Antibody Fv variants against proteasome subunit beta 1 from the TACK group

Target, proteasome subunit beta 1: MTTTVGIAVKDGVVLATDKRVTAGYYIAHKRGEKIWKIDDHVAATMSGGVADLQSVLSFLTLRAHEYKIEYKRPIPISALVNYMSLILFYSRPYIYIVHSIIGGVDEEEGAVLYMVDWLGTVTKEKYIATGSGSPYAKGALEVGYREDMTLEDAVDLAIKAVKAAIRNDPGSGEGIDVVVITRKEGFKRVFTTQQKLVLPSL

Starting Fv, heavy and light variable domains: VH: QITLKESGPTLVKPTQTLTLTCTFSGFSLSEGIMRASWIRQPPGKALEWLALINSDDVKSNNPSLKSRLTVTKDTSKNQVVLTMTNMDPVDTATYYCARLELPHYIYYWGQGTLVTVSS VL: DIQMTQSPSSLSTSVGDRVTITCRASQGIYNDLAWYQQKPGKAPKLLIYEASFLQSGVASRFSGSGSGTDFTFTISSLQPEDVATYFCQQIGSPPTTFGQGTKLEIK

Numbering runs sequentially along each chain and follows no antibody scheme. The structures and outcomes here are computed predictions, plausible but unverified by measurement.

The site spans a target helix and a neighboring strand. The helix begins with acidic E152, D153 and D156, which face heavy-chain CDR-H1 and CDR-H2, and continues to basic K163 and R167, which pair with light-chain D32. Target L151, V155, I159, V190 and F191 form a hydrophobic patch under heavy-chain I33, L102 and P103, while light-chain Y49, E50 and F53 gather around target T193.

For heavy-chain G32S, the model predicts greatly improved binding. The glycine, in CDR-H1, hydrogen-bonds to target E185 through its backbone alone. Serine keeps that bond and adds one from its hydroxyl, a good partner for a carboxylate, and neighboring heavy-chain I33 gains packing against target V155. The new bond and a less flexible loop probably both help. This design becomes the running best.

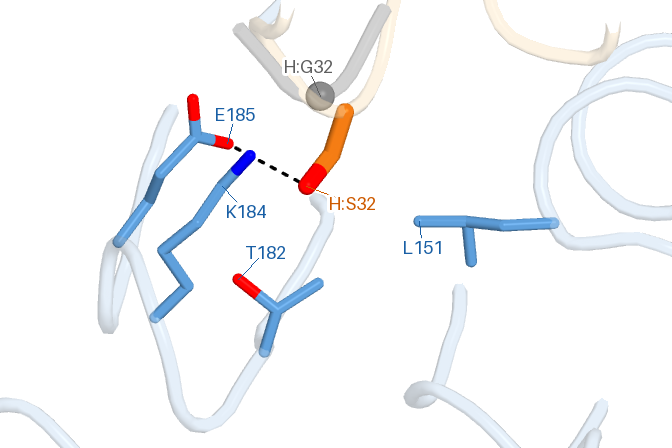
Heavy-chain G32S near target L151, T182, K184 and E185, with the old side chain gray, the new one orange and target residues blue. The close-ups each come from a single predicted structure, whose polar contacts are dashed; only those that persist from model to model count as bonds in the text.

Heavy-chain R35V and D56H, applied together, yield a far looser predicted binder. In the running best, heavy-chain R35 in CDR-H1 forms salt bridges with target E152 and D156, and heavy-chain D56 in CDR-H2 hydrogen-bonds to target T150. The variant cannot be placed reliably, so its contacts are unknown. Valine cannot form salt bridges, but either mutation could contribute to the loss.

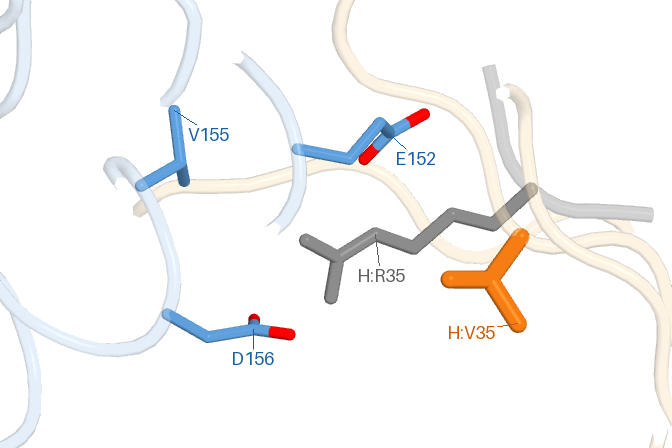
Heavy-chain R35V beside target E152, V155 and D156.

The pairing of heavy-chain I33F and R35V is computed to be strongly unfavorable, with no dependable binding geometry. The isoleucine ordinarily nestles among target L151, E152, V155, V180 and V190. A phenyl ring may be too bulky there, though its effect cannot be separated from losing the arginine.

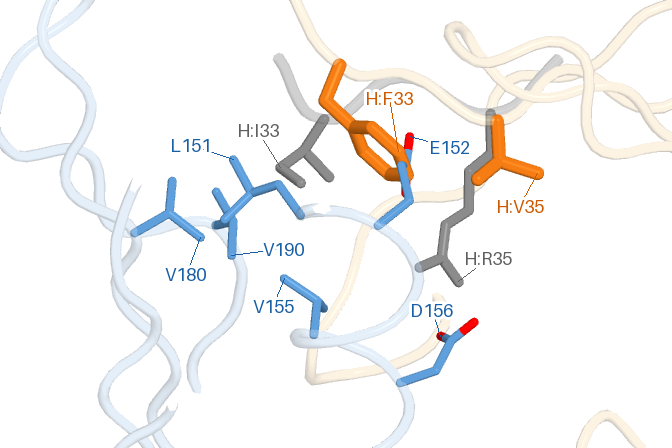
Heavy-chain I33F and R35V with target L151, E152, V155, D156, V180 and V190.

The heavy-chain R35G mutation severely compromises predicted affinity. Glycine removes the side chain that reaches target E152 and D156, and the model no longer settles on a complex. Changing this position alone is thus enough for a large loss, probably because its positive charge anchors the Fv on the acidic end of the helix.

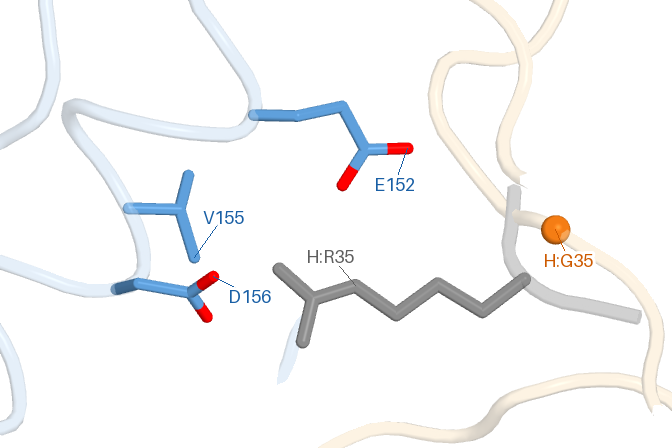
Heavy-chain R35G beside target E152, V155 and D156.

Summed up briefly, the prediction for heavy-chain R35S with light-chain Y30L and E50Y is much worse. Beforehand, light-chain Y30 in CDR-L1 lies against target R167, and light-chain E50 in CDR-H3's neighboring loop CDR-L2 touches target F191 and hydrogen-bonds to T193. No trustworthy structure shows what replaces these contacts. Losing the arginine could explain the result, so it says little about the light-chain mutations.

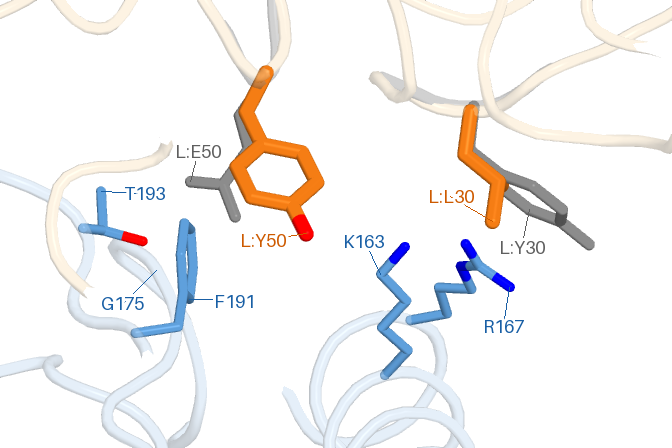
Light-chain E50Y and Y30L with target K163, R167, G175, F191 and T193.

Carrying heavy-chain I33G, the binder is greatly impaired in modelled binding relative to the running best, and its placement is uncertain. Glycine leaves nothing to cover target L151, V155, V180 and V190. Since heavy-chain R35 is still present, this hydrophobic packing appears to be needed in its own right.

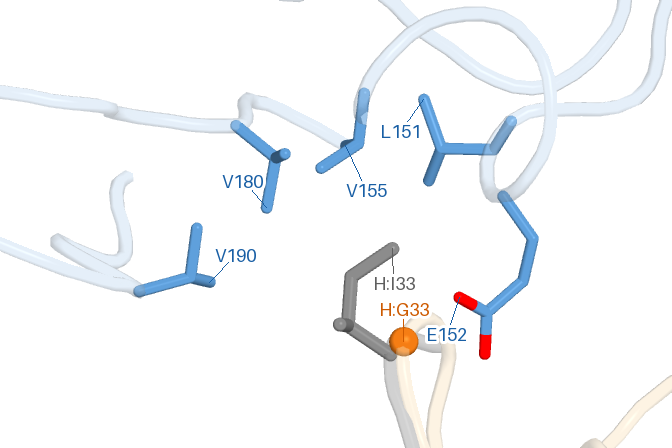
Heavy-chain I33G among target L151, E152, V155, V180 and V190.

For heavy-chain I33F, R35V and S55G, the model predicts badly impaired binding and offers no credible arrangement of the chains. The serine, in CDR-H2, holds target E152 through both backbone and hydroxyl, and glycine lacks the hydroxyl. The other two mutations already fare poorly together, so any separate cost of S55G is hidden.

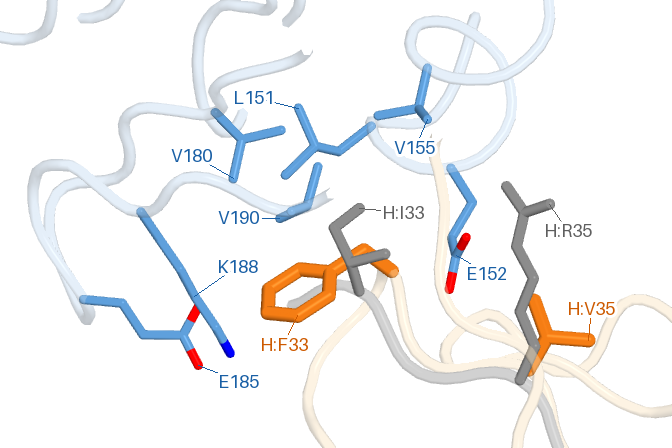
Heavy-chain I33F and R35V with target L151, E152, V155, V180, E185, K188 and V190.

Heavy-chain R35N with light-chain F53L is expected to yield a far looser binder. Asparagine is polar, but shorter than arginine and without a charge to pair with target E152 and D156. Leucine replaces a CDR-L2 ring that rests on target E174 and T193. The new contacts are unresolved, and the missing arginine is again a sufficient likely cause.

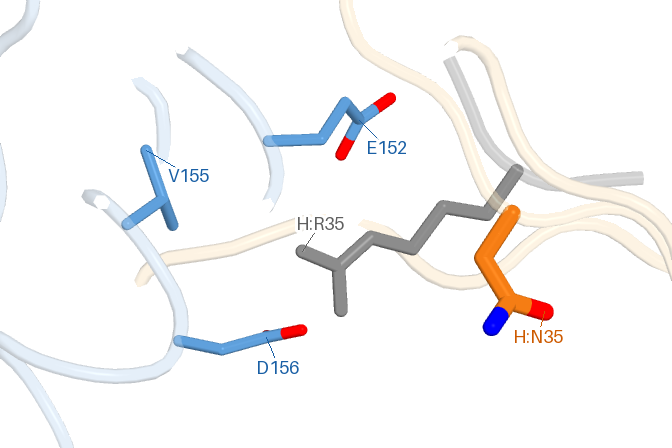
Heavy-chain R35N beside target E152, V155 and D156.

The computed effect of heavy-chain I33V with R35F is strongly unfavorable, and the docking is uncertain. Valine trims the side chain on the hydrophobic patch, while phenylalanine offers the target's carboxylates bulk without charge. Whether valine alone would be tolerated remains open. The running best still carries only heavy-chain G32S.

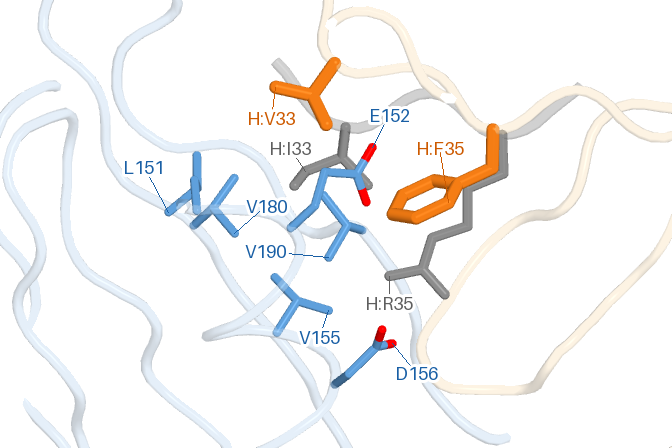
Heavy-chain I33V and R35F with target L151, E152, V155, D156, V180 and V190.

The heavy-chain N54R and D56E mutations boost predicted affinity. In CDR-H2, the asparagine only leans on target E152, whereas arginine keeps that contact and adds salt bridges to target D153 and D156. The glutamate still touches target T150 but loses the aspartate's hydrogen bond. Elsewhere, heavy-chain R35 gains packing against target E152 and a bond to its backbone, and heavy-chain L102 loses contact with target I159. Added positive charge at the acidic patch is the likeliest benefit, though neither mutation is tested alone. Both are carried forward.

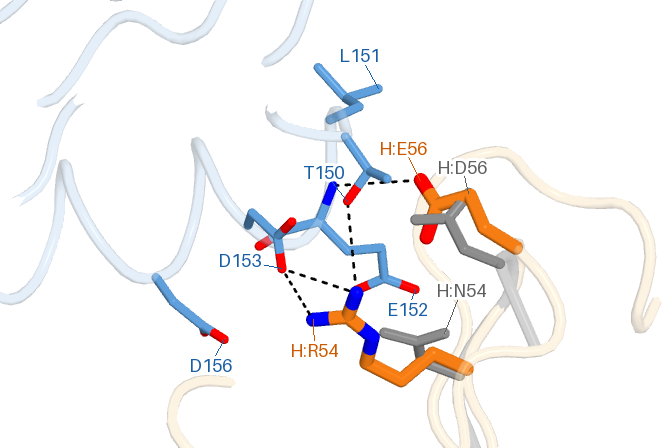
Heavy-chain N54R and D56E with target T150, L151, E152, D153 and D156.

In a word, the prediction for heavy-chain E56D, L102P and H104Y is better. Returning to aspartate restores the hydrogen bond to target T150 and contact with E152, despite the like charge of target D153 nearby. In CDR-H3, proline keeps the leucine's contacts with target V155 and V190, gives up F191, and may stiffen the loop. Tyrosine packs against and hydrogen-bonds to target D156, where histidine has no consistent partner. Light-chain E50 also gains a salt bridge to target K163. All three mutations enter the running best, with their shares of the gain undetermined.

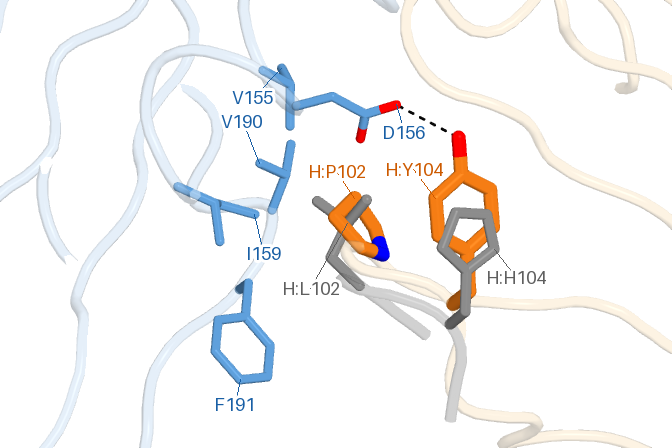
Heavy-chain L102P and H104Y with target V155, D156, I159, V190 and F191.

Carrying heavy-chain E31N and R54I plus light-chain L54Y, the binder is predicted to be far weaker than the running best, with no well-defined complex. The heavy-chain mutations remove charges that form salt bridges, from E31 in CDR-H1 to target K188 and from R54 to target D153 and D156. Light-chain L54 in CDR-L2 only grazes target Q194 and K196, so the lost charge pairs are the more plausible cause.

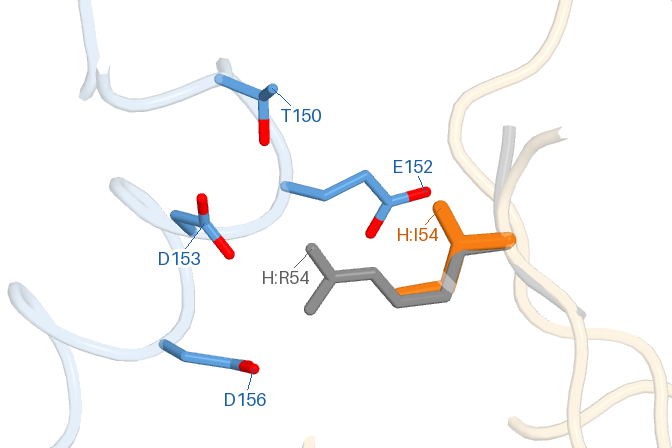
Heavy-chain R54I near target T150, E152, D153 and D156.

For heavy-chain R35T, the model predicts greatly impaired binding. Threonine merely brushes target E152, and the arginine's salt bridges and bond to the target backbone are gone. Heavy-chain R54 and Y104 also lose their hold on target D156, although R54 picks up a hydrogen bond to target T150. This suggests that heavy-chain R35 helps organize its neighbors, and that a second arginine nearby cannot stand in for it.

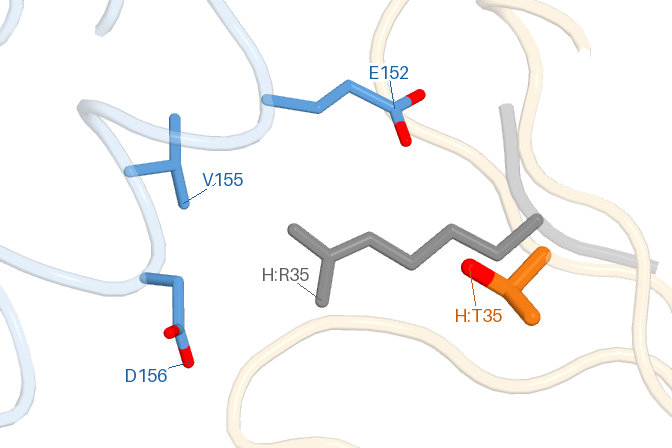
Heavy-chain R35T beside target E152, V155 and D156.

Heavy-chain Y104N yields a binder predicted to be about equivalent to the running best. The tyrosine's hydrogen bond and packing with target D156 disappear, and asparagine makes no lasting contact. Those interactions therefore seem to add little, and the earlier gain may owe more to heavy-chain D56, P102 or removal of the histidine. The running best keeps tyrosine.

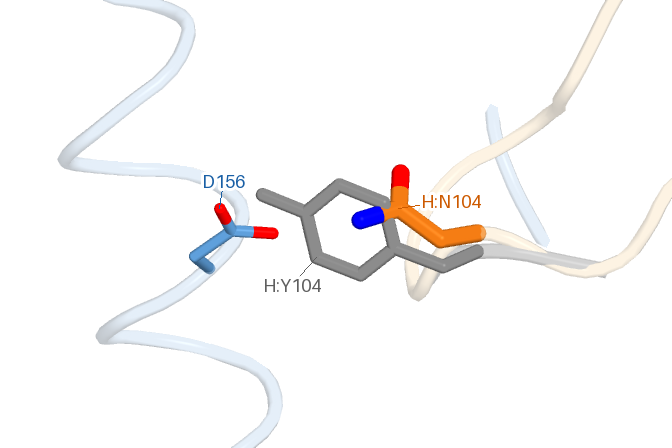
Heavy-chain Y104N beside target D156.

The best design overall carries heavy-chain G32S, N54R, L102P and H104Y, with the light chain unchanged. It is predicted to bind far better than the start, through a confidently modelled interface.

Its sequence: VH: QITLKESGPTLVKPTQTLTLTCTFSGFSLSESIMRASWIRQPPGKALEWLALIRSDDVKSNNPSLKSRLTVTKDTSKNQVVLTMTNMDPVDTATYYCARLEPPYYIYYWGQGTLVTVSS VL: DIQMTQSPSSLSTSVGDRVTITCRASQGIYNDLAWYQQKPGKAPKLLIYEASFLQSGVASRFSGSGSGTDFTFTISSLQPEDVATYFCQQIGSPPTTFGQGTKLEIK

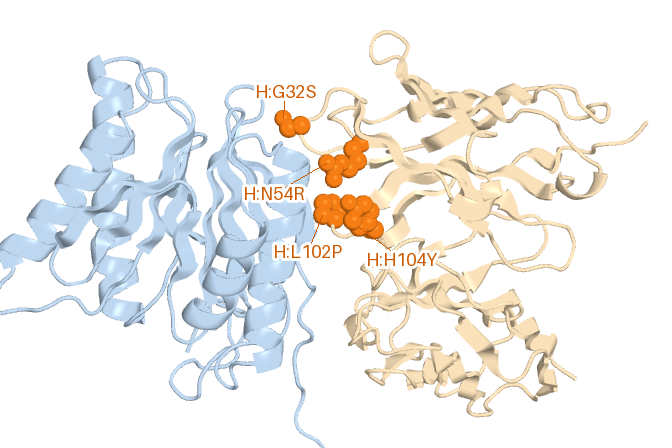
The whole final complex, with the target pale blue, the binder pale orange and side chains that differ from the start as orange spheres.

The predictions favor, above all, positive charge against target E152, D153 and D156 next to aliphatic packing on the hydrophobic patch. Heavy-chain R35 and I33 supply these, and mutations made singly support both. They also favor a small hydrogen-bond donor, serine, at heavy-chain 32 facing target E185. Arginine at heavy-chain 54, aspartate at 56 and proline at 102 are supported only in combinations, while heavy-chain 104 accepts tyrosine or asparagine.

The modelled interface also matches acidic side chains to the target's basic ones: heavy-chain E31 to target K188, light-chain D32 to target K163 and R167, and light-chain E50 to target K163. These pairs, and the light-chain aromatics Y30, Y49 and F53, are reasonable to keep, though none is tested alone. The changes the predictions most clearly disfavor are an uncharged residue at heavy-chain 35 and removal of the hydrophobic side chain at heavy-chain 33.